# Shaping a minibinder against a GIY-YIG nuclease

The starting design is a helical minibinder of 77 residues, set against a GIY-YIG nuclease family protein from Bacillales. All structures and outcomes here are computed, with no measured affinities behind them.

Target sequence, possibly a single domain: MSAIEILSWPFKQESINQINNNEQYLNYPVIYVLNGNKEAYIGETVYFKSRMKAHLNARHNINQINLIKHEKFNRSATFHLETKLINYFLGDEKYTLQNKSKTASDFTHNYYDKPYYDQQLFKEIWQRLHEQKLVDHELHVIENKDIFKLSPFKELSIRAAGTQRKSARIL

Starting binder: MSLLERFMKVKDGRIAAHLLEEMMMVIPGITEEDAVAIEIEFDKGNKEEAIKLLKETFKRLSGKEGEIYVKEVDNLQ

Predicted structure:
Amino acid sequence: MSAIEILSWPFKQESINQINNNEQYLNYPVIYVLNGNKEAYIGETVYFKSRMKAHLNARHNINQINLIKHEKFNRSATFHLETKLINYFLGDEKYTLQNKSKTASDFTHNYYDKPYYDQQLFKEIWQRLHEQKLVDHELHVIENKDIFKLSPFKELSIRAAGTQRKSARIL
Amino acid sequence: MSLLERFMKVKDGRIAAHLLEEMMMVIPGITEEDAVAIEIEFDKGNKEEAIKLLKETFKRLSGKEGEIYVKEVDNLQ
Repeated sequence: MSAIEILSWPFKQESINQINNNEQYLNYPVIYVLNGNKEAYIGETVYFKSRMKAHLNARHNINQINLIKHEKFNRSATFHLETKLINYFLGDEKYTLQNKSKTASDFTHNYYDKPYYDQQLFKEIWQRLHEQKLVDHELHVIENKDIFKLSPFKELSIRAAGTQRKSARIL
Repeated sequence: MSLLERFMKVKDGRIAAHLLEEMMMVIPGITEEDAVAIEIEFDKGNKEEAIKLLKETFKRLSGKEGEIYVKEVDNLQ
């Protein structure tokens, strides 16, 4: 119940047709990863079934749908976690993301219990992705790469006061 | 700033998709397929094509709402 779950299907209409309309995750905030052999797309939605139908008609080089669900997801949390996943997938380098813009820009805004989602829940998401071979590296490997070391004080919680002025301007 | 004003200034396809999702809540007739098509054009760097798709979406709306939204897009370009 409190664990992250990942549900996976082939990227085709038959998969979407088999999803029971009573599933709790269909009208609820979720995160998803669409992947193929070399490319992936990361998103979030509250309308998973209709969103997948739209992607089927538009996305290429994708062969798998991966839904990430948790009972405590909300729109603020899934929006932030999507951004964090994009950054970590870029650091992981397993896939070329179809999310090509620098959406890695921080959409930091406050929401209830952000440290729980940003730390504990994200770690569980990444662990499950790694177990399913959707990413190649564990979190600590990615966090030690040069892309993450370029901003050692990007987290604002320890620099809420003026010592973060250069970082705030970049953001 | 209105949703349409924000969309006309946005550079990030993910943010554009979220703005369109907000529009879907207040403007009947915008679909997930419209949002995904626009997002893909942003991913390609084709904001002009994304705006064209948005105007085509508005033109499909019933009544005079679509005409109003198309005119506002033209005013904001």

Binder helices 2 and 3 form the interface. On helix 2, R14 lies against the target's F79, E82 and T83, while H18 and E21 reach target E44 and R75, respectively. Helix 3 runs along the target helix carrying R51 and A54.

Each step makes one or more swaps in the baseline, the best design so far. Swapped residues always belong to the binder, and the partners they touch belong to the target.

## 1. E21H+E39H

Problem: E21 forms a salt bridge with R75 but sits near the like-charged E44. E39 pairs with R51 and hydrogen-bonds to Y41. What happens if both become histidine?

Solution: The pair is expected to hurt and is dropped. The model cannot place the variant reliably. Histidine is mostly neutral, so both salt bridges would probably weaken, though neither swap can be blamed alone.

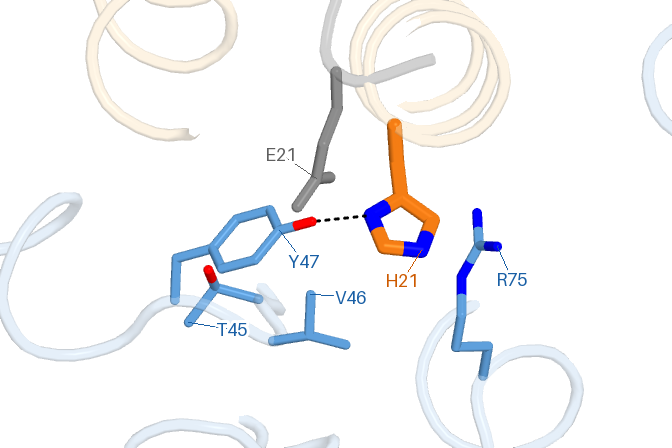
E21H near target T45, V46, Y47 and R75, with the old side chain gray, the new one orange and target residues blue. Only one of the repeated predictions is pictured each time, with dashes for its possible hydrogen bonds; the text counts only contacts that most of the models share.

## 2. E33D

Problem: E33, on helix 3, rests against A54. How does a shorter acid compare?

Solution: E33D underperforms in silico, with no dependable binding position. Aspartate may lack the reach to touch A54, and it generally suits helices less well.

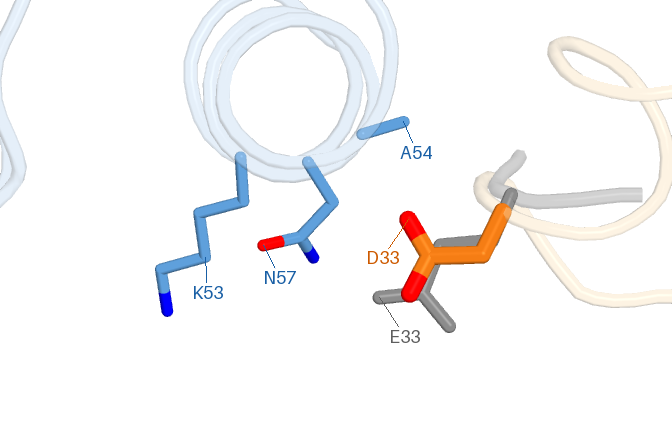
E33D laid onto the earlier pose, near target K53, A54 and N57.

## 3. I15E+I40V

Problem: I15 on helix 2 leans on F107, and I40 on helix 3 on A58. What do an acid and a smaller hydrophobic residue do here?

Solution: The calculation shows essentially no change, so the baseline stays. E15 hydrogen-bonds to S105, while V40 only grazes A58 and R59. The new bond may offset the lost packing.

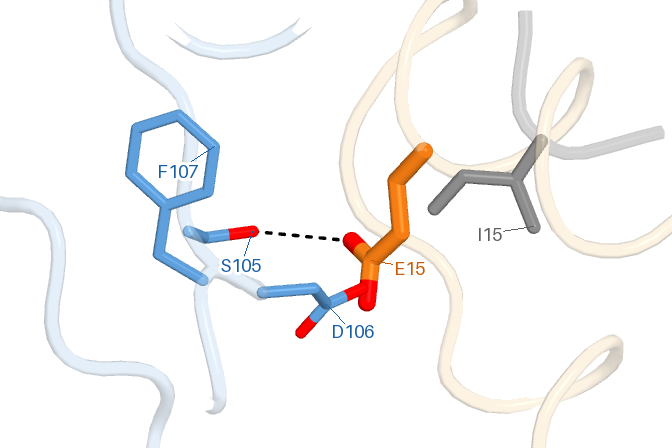
I15E beside target S105, D106 and F107.

## 4. E21S+A35N+I40L

Problem: E21 pairs with R75, A35 brushes R51, and I40 touches A58. How does changing all three play out?

Solution: The result is a predicted loss, and the variant is set aside. Its placement is uncertain. Serine cannot keep the R75 salt bridge, a plausible cause, but the other swaps may contribute.

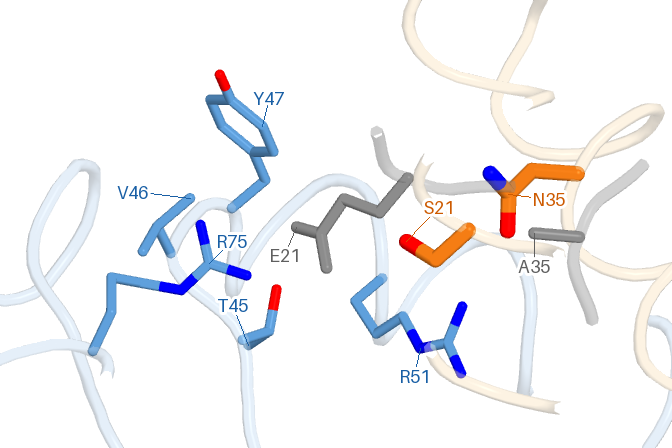
E21S and A35N laid onto the earlier pose, near target T45, V46, Y47, R51 and R75.

## 5. G13E+E22D+D43E

Problem: On helix 2, G13 hardly reaches S101 and E22 has no lasting partner. On helix 3, D43 pairs with R59. What follows from adding one acid and resizing two?

Solution: This design is more likely to bind, by the model, and becomes the baseline. E13 lies against K100 and S101 and hydrogen-bonds to their backbone, D22 pairs with R75, and E43 keeps the R59 bridge. Binder H18 also gains contact with R75, while binder E32 and V36 lose theirs with R51. Firmer anchoring of helix 2 may explain the result, but the swaps share the credit.

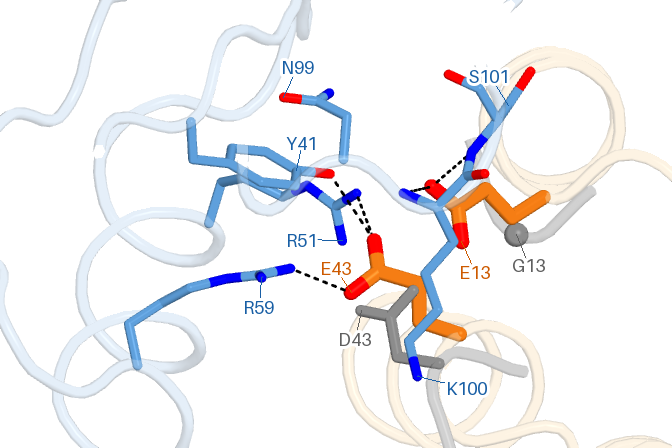
D43E and G13E, with the old binder laid onto the new pose, near target Y41, R51, R59, K100 and S101.

## 6. R14Q

Problem: R14 lies along F79, I86 and S101, forms a salt bridge with E82 and hydrogen-bonds to T83. Can glutamine do that job?

Solution: R14Q is strongly disfavored by the calculation. No reliable pose emerges. Shorter and uncharged, glutamine probably cannot supply arginine's combination of extended packing and charge pairing.

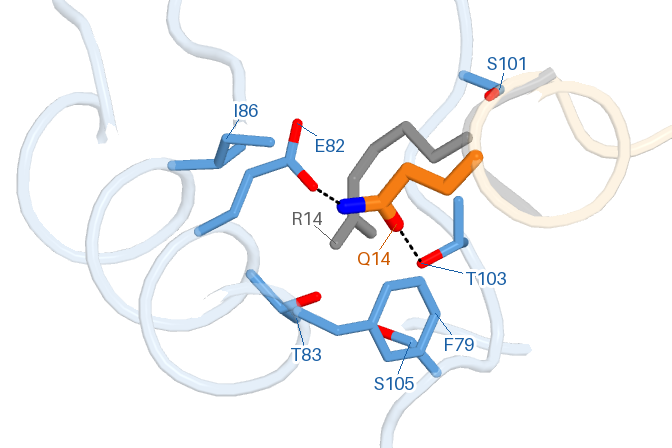
R14Q among target F79, E82, T83, I86 and S101.

## 7. H18V

Problem: H18 hydrogen-bonds to E44 and R75 and sits against F79 and F107. How does valine fare in this mixed environment?

Solution: A large predicted loss follows, and the model cannot settle on a placement. Valine's side chain makes no hydrogen bonds and has no ring to lay against the phenylalanines, so the site likely values one or both features.

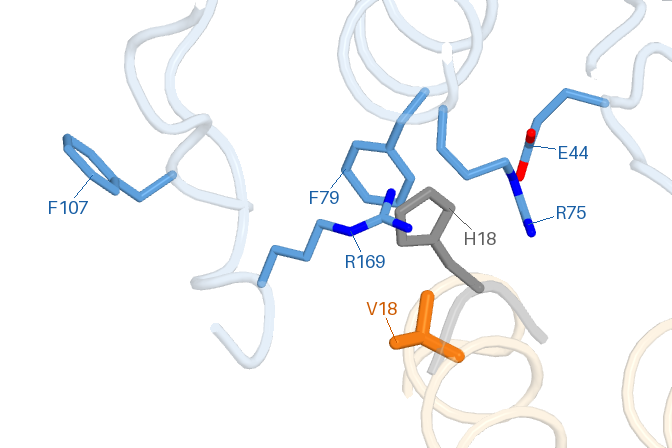
H18V near target E44, R75, F79 and F107.

## 8. A17S

Problem: A17, on helix 2, makes only glancing contact with R51. What does adding a hydroxyl do?

Solution: The swap is expected to hurt and leaves the docking uncertain. So light a contact explains little, although serine's weaker preference for helices could matter.

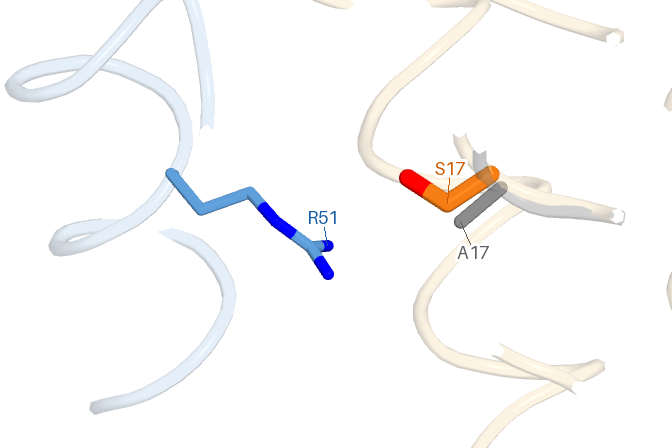
A17S beside target R51.

## 9. E21L

Problem: E21 now lies along T45, V46 and Y47, hydrogen-bonding to T45 and the V46 backbone. It pairs with R75 but remains near E44. Is leucine a fair trade?

Solution: E21L is less likely to bind, by the model, and has no trustworthy pose. The carboxylate's bonds apparently outweigh repulsion from E44, which also fits the histidine and serine variants.

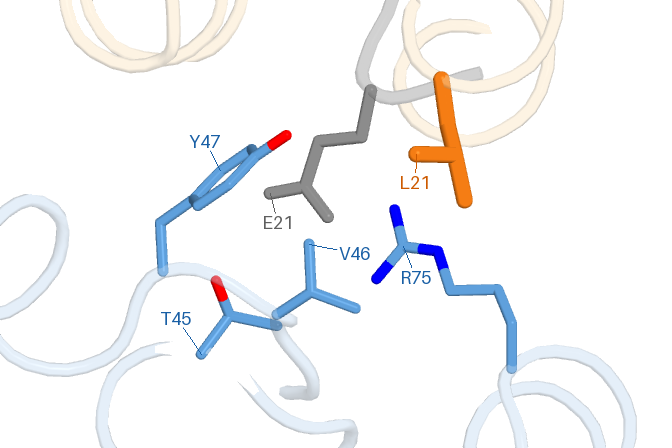
E21L near target T45, V46, Y47 and R75.

## 10. I15E

Problem: I15 still rests on F107. What does glutamate do here alone, on the present baseline?

Solution: The swap brings a large predicted gain and is carried forward. E15 only skims F79 and S105, which hardly explains the result. Elsewhere, binder S2 and L3 meet the target's tail around R169, and binder E21 is no longer close to E44, so the benefit may be indirect. The contrast with step 3 could reflect either I40V or the changed baseline.

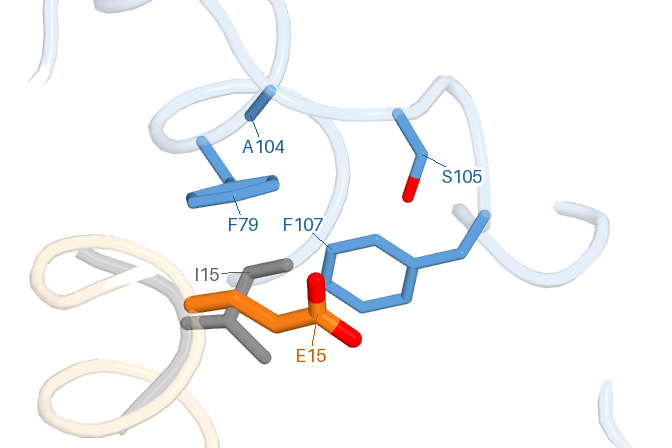
I15E near target F79, A104, S105 and F107.

## 11. M25Q+E39F

Problem: M25 touches V46 and makes a backbone hydrogen bond with Y47, while E39 pairs with R51. What comes of making the first polar and the second aromatic?

Solution: The pair outperforms in silico and joins the baseline. Q25 keeps the backbone bond and lies against both V46 and Y47, while F39 nestles among Y47, S50 and R51. The binder shifts, its E21 picking up R51 as its S2 and L3 lose tail contacts. Fuller packing around Y47 is a likely reason, with neither swap isolated.

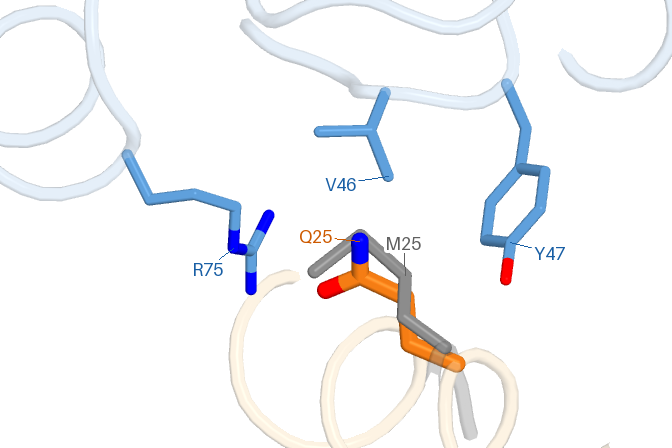
M25Q near target V46, Y47 and R75.

## 12. A17E

Problem: A17 remains at the edge of contact with R51. What happens with an acid facing that arginine?

Solution: A17E is expected to hurt badly, so alanine stays. E17 does form a salt bridge with R51, but binder E43 loses its own, so the bridge is merely traded. Together with A17S, this suggests the position prefers a small, nonpolar, helix-friendly residue.

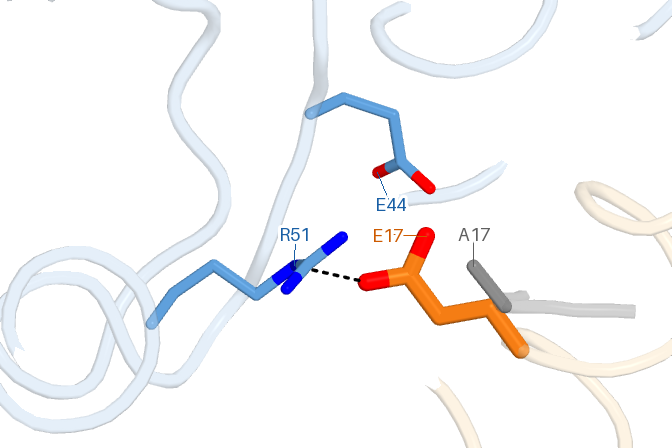
A17E near target E44 and R51.

## 13. E13L+E15S+E32K

Problem: E13 touches N99 and bonds to the K100 backbone, and E15 sits near the like-charged D106. E32 lies against K49 and pairs with K53. What if all three acids go?

Solution: The variant underperforms by a wide margin in silico and cannot be placed with confidence. K32 would face two lysines, and leucine's side chain cannot hydrogen-bond to K100. Either could contribute, as could E15S.

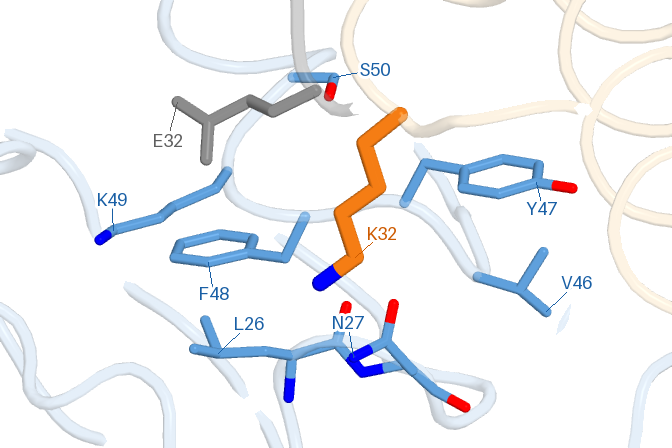
E32K laid onto the earlier pose, near target Y47, F48, K49 and S50.

## 14. E48K

Problem: Binder E48, on helix 4, has no persistent partner on the target. Does reversing its charge matter?

Solution: E48K is favored by the calculation and enters the baseline. K48 makes no steady contact either, so the interface offers no explanation. An effect on the binder's own fold or overall charge is possible.

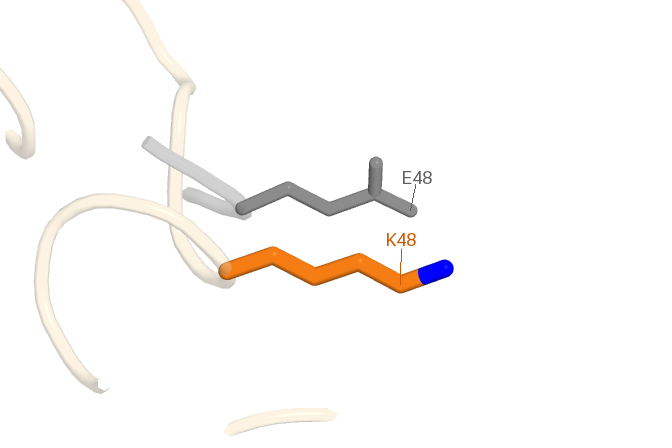
E48K, with no target residue close enough to be drawn.

## 15. F39L

Problem: F39 sits against Y47, S50 and R51. How does leucine compare with the ring?

Solution: The swap gives a large predicted loss and is not kept. L39 only brushes R51 and A54, and the binder shifts. Its S2 and L3 regain the target's tail, but its D12 loses S101 and its R14 loses F79. The broad ring probably helps hold the whole binder in position.

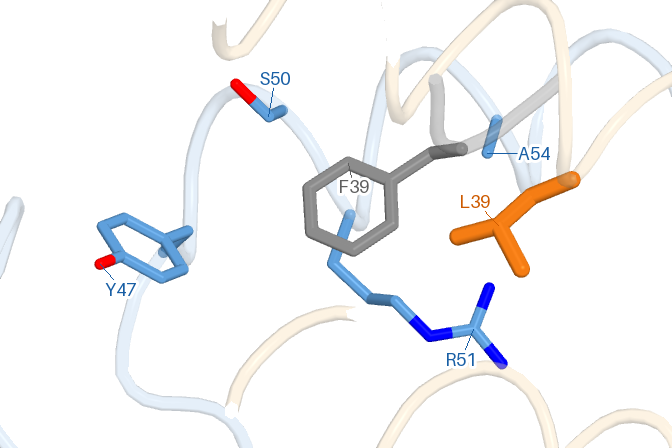
F39L near target Y47, S50, R51 and A54.

## What this target wants

The best design is the step 14 baseline, carrying G13E+I15E+E22D+M25Q+E39F+D43E+E48K. It far outperforms the start in silico, and its interface is predicted with confidence.

Final binder: MSLLERFMKVKDEREAAHLLEDMMQVIPGITEEDAVAIFIEFEKGNKKEAIKLLKETFKRLSGKEGEIYVKEVDNLQ

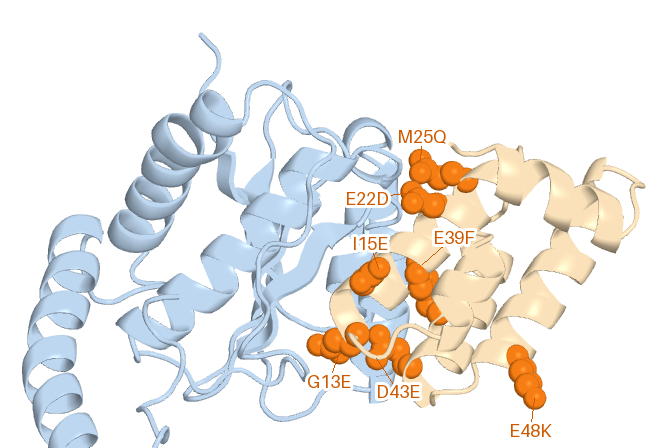
The final complex, with the target pale blue, the binder pale orange and side chains that differ from the start as orange spheres.

On binder helix 2, the predictions favor arginine at 14 for target F79, E82 and T83, and histidine at 18 for target E44, R75 and F79. Position 21 needs a glutamate to meet target T45, V46 and R75. On helix 3, they favor an aromatic ring at 39 against target Y47, S50 and R51.

Around this core, binder E13, D22, E32 and E43 meet target K100, R75, K53 and R51/R59, respectively, and binder Q25 lies on target V46 and Y47. These were only varied in combination, so their individual worth is less certain. Binder E15 and K48 are favored without a clear contact to explain why.

The calculations advise against replacing binder R14, H18 or E21 with residues that give up their polar bonds, shrinking F39, shortening E33, or making A17 polar. A new salt bridge is no sure predicted gain when it takes its partner from an existing one.